Q: An arginine near the end of a helix lies at the heart of this site, on a zinc-ribbon domain-containing protein from Pseudomonas protegens. The binder is an antibody Fv.

Target sequence: MRSNIKAMKNMARARGGDCLSKEYVDSATKLQWQCSIGHTWYAIPHSITQGRWCPECSFLAKCRNEQKRRRYL

Starting Fv: VH: EVQLLESGPGLVKPSQTLSLTCTVSGGSISSIGVRWSWIRQHPGKGLEWIGYIFYSGNTYYNPSLKSRVAMSVDTSKNQFSLTLSSVTAADTAVYYCARLGREGPGFDIWGQGTLVTVSS VL: DIQMTQSPSSLSASVGDRVTIACRASQSIYALLNWYQQKPGKAPKLLIYAASRLQSGVPSRFSGSGSGTDFTLTISSVRPEDFATYFCQQAFNVSFTFGQGTKVDIK

Backbone model:
């Protein structure tokens, strides 16, 4: 259990963020994650180990691209 | 587009301190969440991550180098820097600066690299 | 530290061949594995992230697979511009580590 929460915190640090939860249960029990710019969200560890990260940063990146494209209409 | 360029002396004497600077152009070093990184490549060998720094000054270093390495950022010059103390011939390598984006699972922008030779 | 071991160290291939490169991690890194291409005198270029996701601008003949400890980079039909050295890199933990590289040469 403790080694697994340490693994989750280390994995989050590789993405520039943190895992704010104190205990790991299993790969299907949501933890709280934080990205490098401070967004927080809940996701199961499996999503993170498959390479997903902050949904808000992903959404904002899409919005900026759409706005740049629209400026040239 | 963001570009990175390494600069610094190409020859350093043993026991001295290696100092390199990376200049960021086409974008701001003050990008929140971006991790500005140093990676080196030994002659004919693989790559070794040295560390990264956020524009706030927060750093993470490779444990094998932590006692000898320091990184800093100068936001007014749009630059970040590396020092590596007490160098030996084993520190001879091509040194790259690289960007690890805020969502980034990988190093998506690299400088051209600069060879640093440690020799008497 | 997580050790990344690539095999083979080098290989020769003809244009049009299917090329397969292996990377093994000393412990599970789940799907958090990146691949880079490096041509002589040039910086590495990110090809694949999260084991199987193509970086923007990378040709579809490149693909990646695997999870846990065993990973594969595949070039379905090798082209002249693909003769280079390929590196894997674990993105699971800081401190990031790279494989020793696989050189792909023209036969």
């Amino acid at each position: 259990m403790r080694s697994n929460i340490k693994a989750m915190k280390n994995m989050a640090r590789a993405r520039g963020g943190d895992c704010l939860s104190k205990e790991y249960v299993d790969s299907a029990t949501k933890l709280q994650w934080q990205c490098s710019i401070g967004h927080t969200w809940y996701a199961i560890p499996h999503s993170i180990t498959q390479g997903r990260w902050c949904p808000e940063c992903s959404f904002l990146a899409k919005c900026r691209n759409e706005q740049k494209r629209r400026r040239y209409l | 587009e963001v570009q990175l360029l390494e600069s610094g002396p190409g020859l350093v004497k043993p026991s001295q301190t290696l100092s390199l600077t990376c200049t960021v152009s086409g974008g701001s070093i003050s990008s929140i969440g971006v991790r500005w990184s140093w990676i080196r490549q030994h002659p004919g060998k693989g790559l070794e991550w040295i560390g990264y720094i956020f524009y706030s000054g927060n750093t993470y270093y490779n444990p094998s180098l932590k006692s000898r390495v320091a990184m800093s950022v100068d936001t007014s010059k749009n630059q970040f820097s590396l020092t590596l103390s007490s160098v030996t011939a084993a520190d001879t390598a091509v040194y790259y600066c690289a960007r690890l984006g805020r969502e980034g699972p990988g190093f998506d922008i690299w400088g051209q690299g600069t060879l640093v030779t440690v020799s008497s | 530290d997580i050790q990344m071991t690539q095999s083979p160290s080098s290989l020769s291939a003809s244009v049009g061949d299917r090329v397969t490169i292996a990377c093994r991690a000393s412990q599970s890194i789940y799907a958090l594995l990146n691949w880079y291409q490096q041509k002589p005198g040039k910086a590495p270029k990110l090809l694949i992230y999260a084991a199987s996701r193509l970086q923007s601008g990378v040709p579809s003949r490149f693909s990646g697979s695997g999870s846990g400890t065993d990973f594969t980079l595949t070039i379905s039909s090798v082209r002249p511009e693909d003769f280079a050295t390929y590196f894997c890199q674990q993105a699971f933990n800081v401190s990031f580590t790279f494989g020793q590289g696989t050189k792909v040469d023209i036969k």

How do the two meet?

A: That arginine is Arg15. H: and L: mark the Fv's heavy and light chains, each numbered sequentially, and target residues have no prefix. H:Arg35 hydrogen-bonds to the backbone of Ala14 and Arg15, while other heavy-chain residues reach Ile37 and Cys57. The light chain covers Met11, Ala14 and Thr49. All structures and outcomes here come from computation, with nothing measured by experiment. Each step is compared with the parent, the best design so far.

Q: What does L:Val94Pro do?

A: It is computed to be favorable and becomes the parent. In CDR-L3, valine rests only against Ala14, whereas proline also reaches Asn10 and Arg13. Its compact ring probably suits the helix surface and may steady the loop. Elsewhere, H:Glu103 picks up Ser58, while H:Tyr52 and H:Tyr60 let go of Arg13.

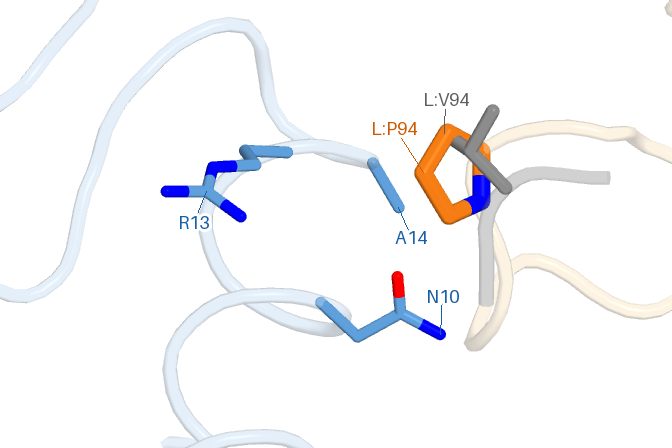
L:Val94Pro beside Asn10, Arg13 and Ala14, with the old side chain gray, the new one orange and target residues blue. Throughout, dashed lines are the polar contacts of just the one model drawn; the text counts only contacts that most of the models share.

Q: And H:Arg35Lys, in CDR-H1?

A: That variant is far less likely to bind, by the model. Arginine bonds to the Ala14 and Arg15 backbone and lies against Arg15 and Gly16; with lysine, the Fv cannot be placed reliably. Both are positive, so arginine's reach and its flat, forked hydrogen-bonding tip probably matter beyond charge.

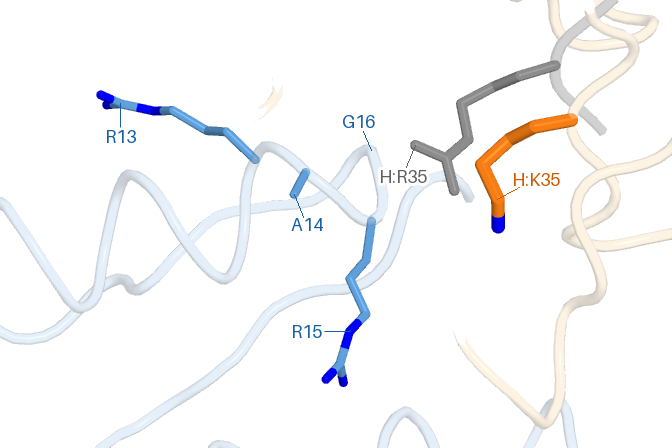
H:Arg35Lys with target residues Arg13 through Gly16.

Q: What about H:Arg35Tyr?

A: The change is computed to be unfavorable. Tyrosine keeps contact with Arg15 and Gly16 and bonds to Ser36, but arginine's backbone bonds are gone. The Fv shifts, and H:Glu103 loses a backbone hydrogen bond to Arg15. Filling the space seems an incomplete substitute for bonding to the helix end.

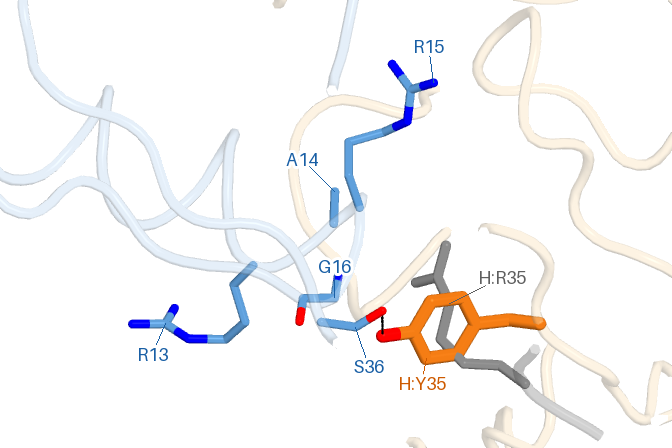
H:Arg35Tyr near Ala14, Arg15, Gly16 and Ser36.

Q: How does L:Pro94Ala compare?

A: By the model, it is less likely to bind. Alanine retains Arg13 but gives up Asn10 and Ala14. Although L:Asn93 takes over at Asn10, H:Glu103 loses its bond to Arg15. A methyl group apparently covers too little of the helix, so proline stays.

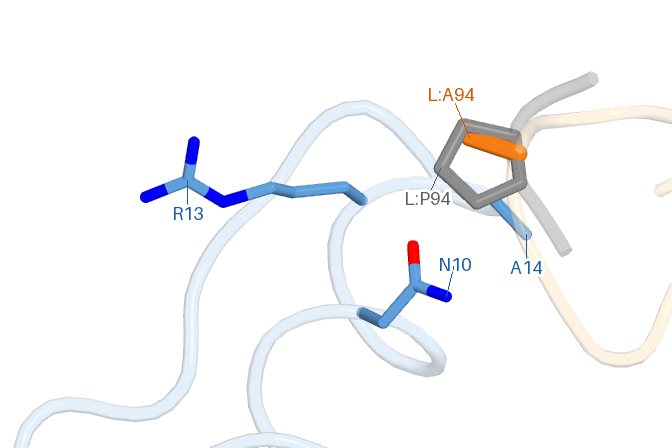
L:Pro94Ala next to Asn10, Arg13 and Ala14.

Q: What happens with H:Gly33Leu?

A: It is computed to be about neutral, and the parent stands. This CDR-H1 glycine only grazes Ser36 and Ile37. Leucine reaches Leu60, but H:Arg35 loses contact with Gly16 and H:Glu103 its bond to Arg15. Gain and loss may cancel.

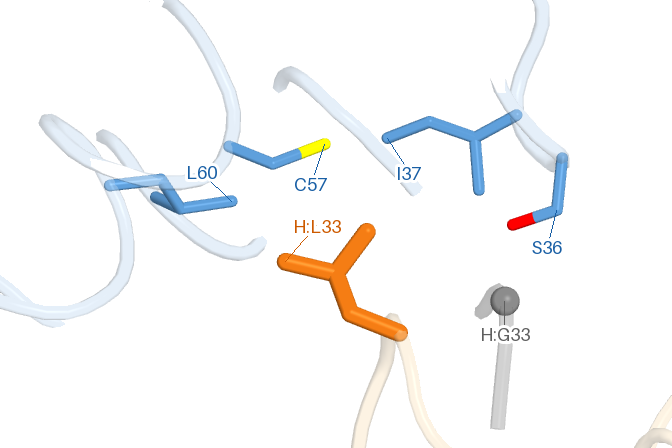
H:Gly33Leu among Ser36, Ile37, Cys57 and Leu60.

Q: And L:Tyr30Asn, in CDR-L1?

A: This is computed to be strongly unfavorable. The tyrosine lies against Thr49, and with asparagine no trustworthy arrangement emerges. A short polar side chain presumably cannot replace the broad face of the ring.

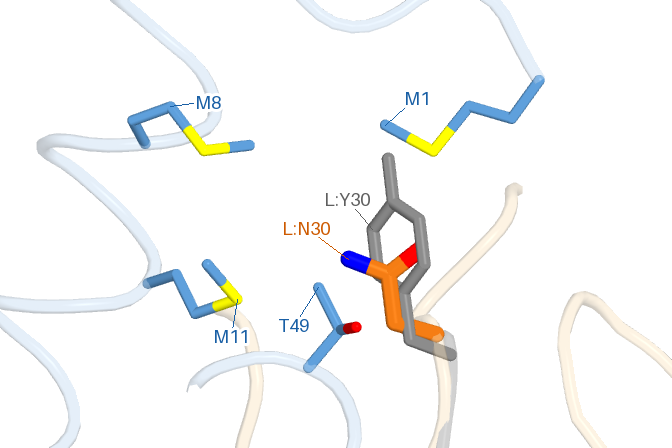
L:Tyr30Asn with Met1, Met8, Met11 and Thr49.

Q: What does L:Phe96Met bring?

A: A design that is less likely to bind, by the model. The CDR-L3 phenylalanine presses against Ala14, which methionine hardly reaches. Alanine protrudes so little that a broad, rigid partner probably meets it better than a flexible one.

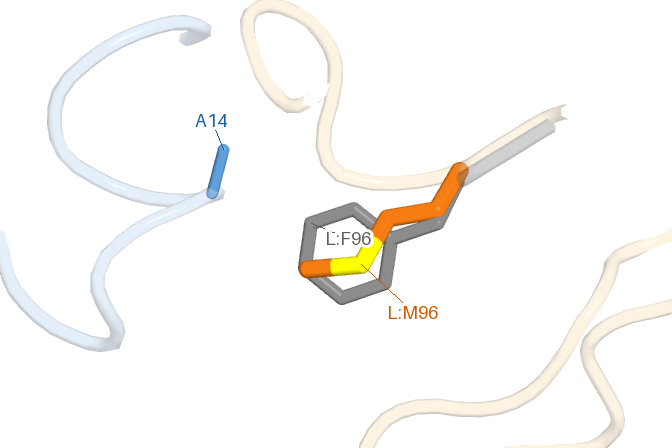
L:Phe96Met opposite Ala14.

Q: How does L:Leu32Ala fare?

A: The computed effect is highly unfavorable. This CDR-L1 leucine spans Met11 and Thr49, linking two helices of the target. With alanine, the model finds no dependable placement, plausibly because a gap is left between those surfaces.

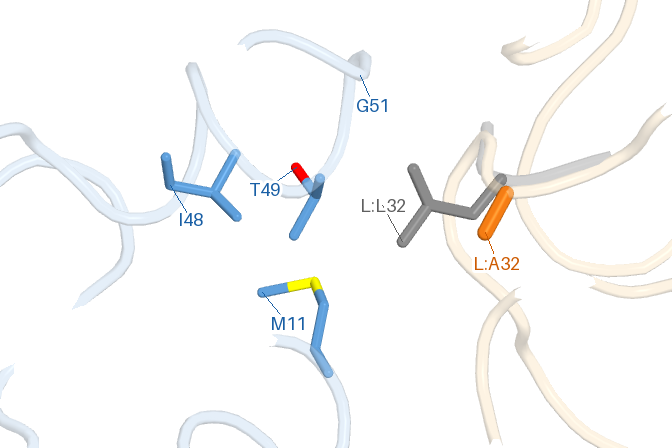
L:Leu32Ala laid onto the parent's pose, with Met11, Ile48, Thr49 and Gly51.

Q: What about H:Glu103Leu, in CDR-H3?

A: The variant is more likely to bind, by the model, and is carried forward. The backbone bond to Arg15 survives. Glutamate touches Ser58 in the parent, while leucine covers both Cys57 and Ser58. This largely uncharged patch may prefer a hydrocarbon to a carboxylate, which is costly to draw out of water.

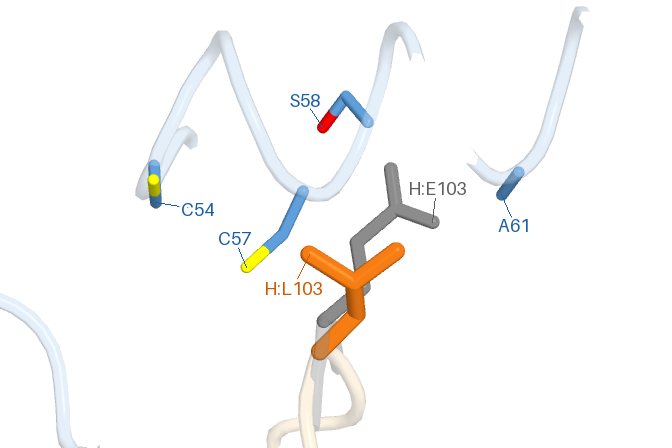
H:Glu103Leu beside Cys54, Cys57, Ser58 and Ala61.

Q: And H:Ile32Arg, in CDR-H1?

A: It is computed to be favorable, giving a new parent. Isoleucine simply leans on Ile37. Arginine keeps that contact and adds a hydrogen bond to the Ile37 backbone. The likely benefit is a side chain that serves twice, with a nonpolar stem and a tip that donates hydrogen bonds.

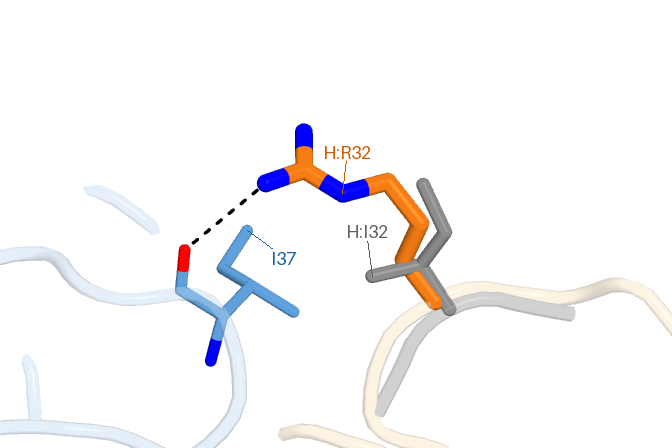
H:Ile32Arg against Ile37.

Q: What does H:Arg102Pro do?

A: By the model, binding is about as likely as before, so arginine stays. In CDR-H3 it touches Ile37 and Cys57 but sits near the similarly charged Arg64. Proline keeps Ile37 and loses Cys57, while H:Gly33 gains a backbone bond to Ser36. That bond and relief from repulsion may offset the lost contact.

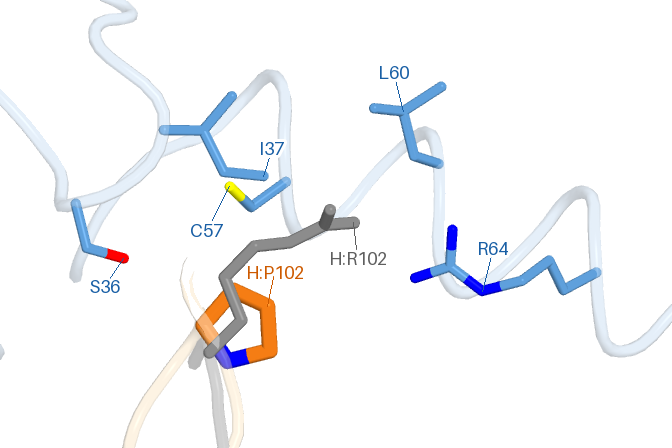
H:Arg102Pro with Ser36, Ile37, Cys57, Leu60 and Arg64.

Q: What comes of L:Tyr30Met?

A: The design becomes much less likely to bind, by the model. Methionine still touches Thr49, but neighboring L:Leu32 no longer does. That loss hardly explains so large an effect. Taken with the asparagine result, it suggests that tyrosine's rigid ring helps seat this loop.

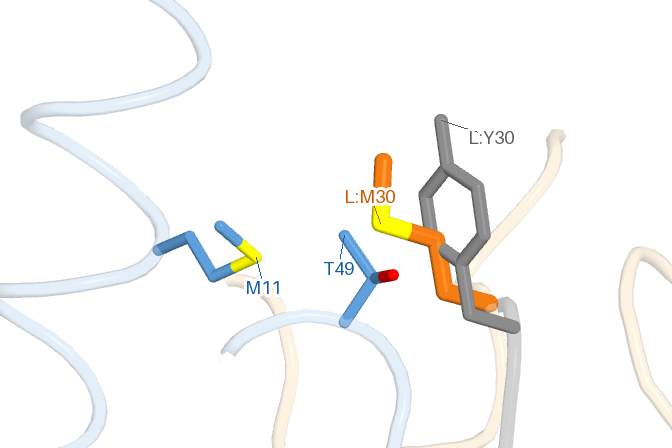
L:Tyr30Met near Met11 and Thr49.

Q: And L:Ala91Ser, in CDR-L3?

A: Its computed effect is essentially neutral, and it is not kept. Both side chains have only marginal contact with Ala14, and the added hydroxyl finds no partner on the target.

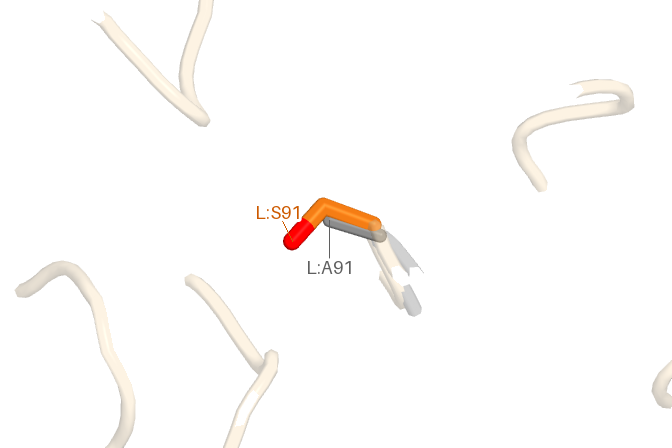
L:Ala91Ser, with no target residue close enough to be drawn.

Q: How does H:Gly33Tyr turn out?

A: It is computed to be unfavorable. Where glycine skims the surface, tyrosine reaches Ile37 and Tyr72. However, H:Arg32 loses its bond to Ile37, H:Arg102 loses its contact there, and H:Arg35 leaves Gly16. Leucine was tolerated in an earlier parent, but this larger ring seems to displace useful neighbors.

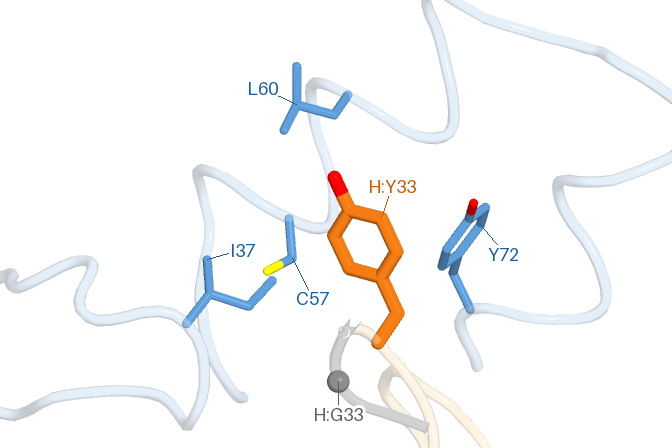
H:Gly33Tyr with the old binder laid onto the new pose, near Ile37, Cys57, Leu60 and Tyr72.

Q: What about H:Leu103Thr?

A: The model finds it neither more nor less likely to bind, so leucine remains. Threonine keeps the backbone bond to Arg15 and the Cys57 contact, dropping Ser58. Leucine's earlier advantage may therefore come from touching Cys57 or shedding the negative charge, more than from its size.

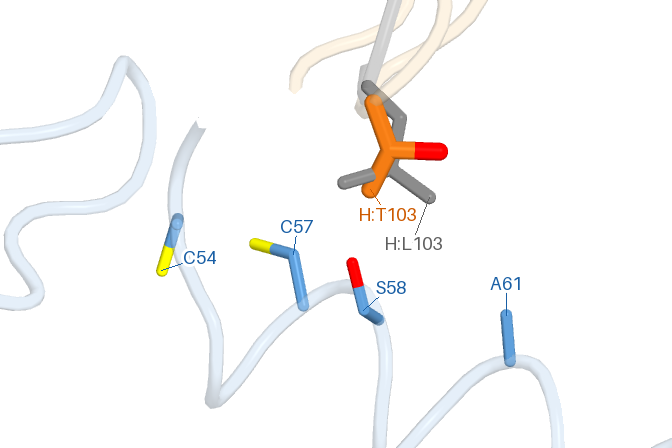
H:Leu103Thr alongside Cys54, Cys57, Ser58 and Ala61.

Q: And H:Arg35Gln?

A: The computed outcome is sharply unfavorable. Glutamine still bonds to the Ala14 backbone but loses Arg15 and Gly16, and L:Pro94 slips off Asn10. New contacts from H:Tyr52, H:Phe54 and H:Tyr60 do not compensate. Of the residues tried here, only arginine appears able to bond to both backbone positions.

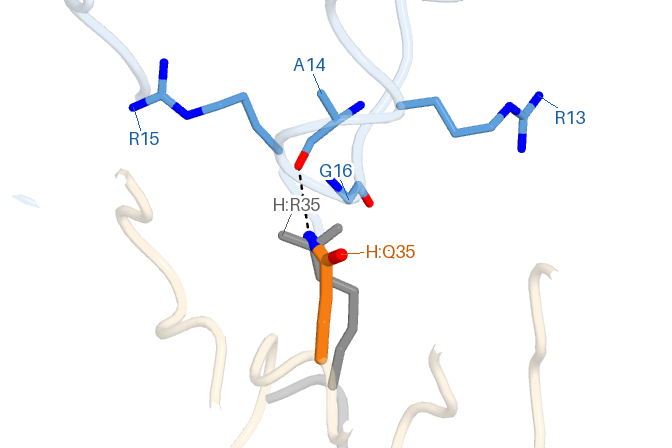
H:Arg35Gln facing Arg13, Ala14, Arg15 and Gly16.

Q: What does L:Leu32Met do?

A: It leaves the Fv less likely to bind, by the model, though the drop is smaller than with alanine. Methionine still spans Met11 and Thr49, and L:Phe92 gains a backbone bond to Met11, but L:Ala31 loses Gln50. The contacts give no clear explanation; leucine's branched shape may simply fit better.

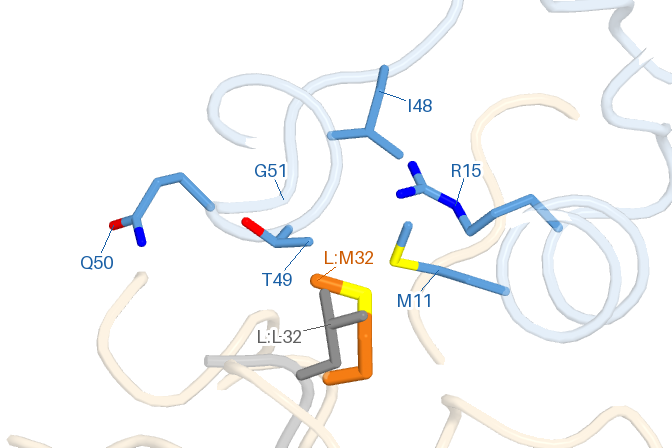
L:Leu32Met with Met11, Arg15, Thr49 and Gln50.

Q: How about L:Phe92Asp, in CDR-L3?

A: That change is computed to be very unfavorable. Phenylalanine lies over Met11, and with aspartate the predicted complex becomes unreliable. Methionine pairs well with aromatic rings, whereas a short, charged side chain probably offers it little cover.

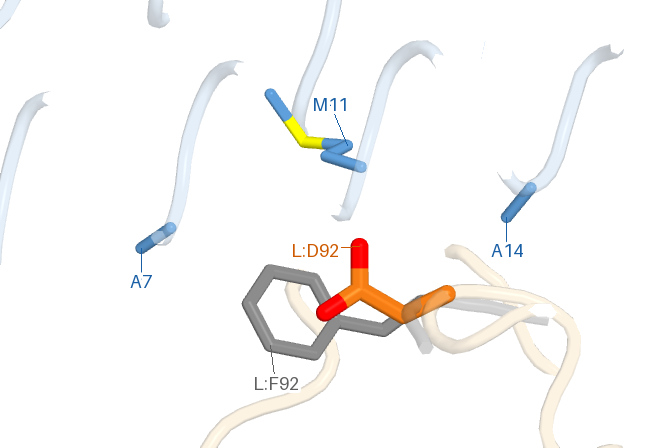
L:Phe92Asp laid onto the parent's pose, with Ala7, Met11 and Ala14.

Q: Which design comes out best overall?

A: The one carrying L:Val94Pro, H:Glu103Leu and H:Ile32Arg. By the model, it is far more likely to bind than the starting Fv, and its interface is predicted with confidence.

Final Fv: VH: EVQLLESGPGLVKPSQTLSLTCTVSGGSISSRGVRWSWIRQHPGKGLEWIGYIFYSGNTYYNPSLKSRVAMSVDTSKNQFSLTLSSVTAADTAVYYCARLGRLGPGFDIWGQGTLVTVSS VL: DIQMTQSPSSLSASVGDRVTIACRASQSIYALLNWYQQKPGKAPKLLIYAASRLQSGVPSRFSGSGSGTDFTLTISSVRPEDFATYFCQQAFNPSFTFGQGTKVDIK

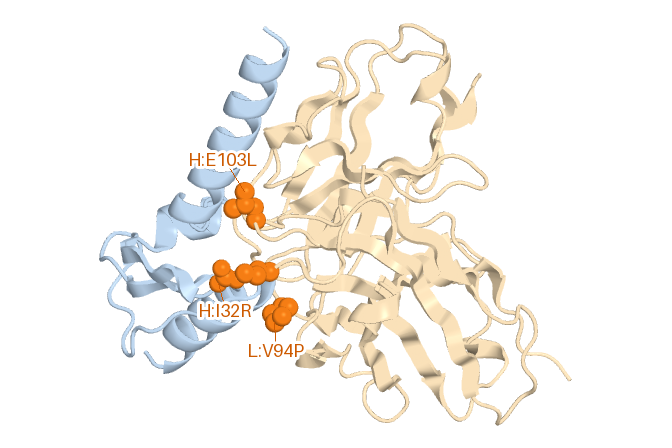
The whole final complex, with the target pale blue, the binder pale orange and side chains that differ from the start as orange spheres.

Q: What does this target want from a binder?

A: The predictions favor arginine at H:35, bonding to the backbone of Ala14 and Arg15, supported by nonpolar cover from the light chain. That means tyrosine at L:30 against Thr49, leucine at L:32 across Met11 and Thr49, and phenylalanines at L:92 and L:96 over Met11 and Ala14. Proline at L:94 suits the helix face from Asn10 to Ala14.

Around this core, they favor arginine at H:32 for the Ile37 backbone and an uncharged residue, leucine or threonine, at H:103 beside Cys57. H:102 accepts arginine or proline, and L:91 alanine or serine.

They argue against replacing H:Arg35, even with lysine, and against putting a bulky ring at H:33. On the light chain, avoid shrinking the core side chains, placing a negative charge against Met11, or swapping flexible methionine in at L:30, L:32 or L:96.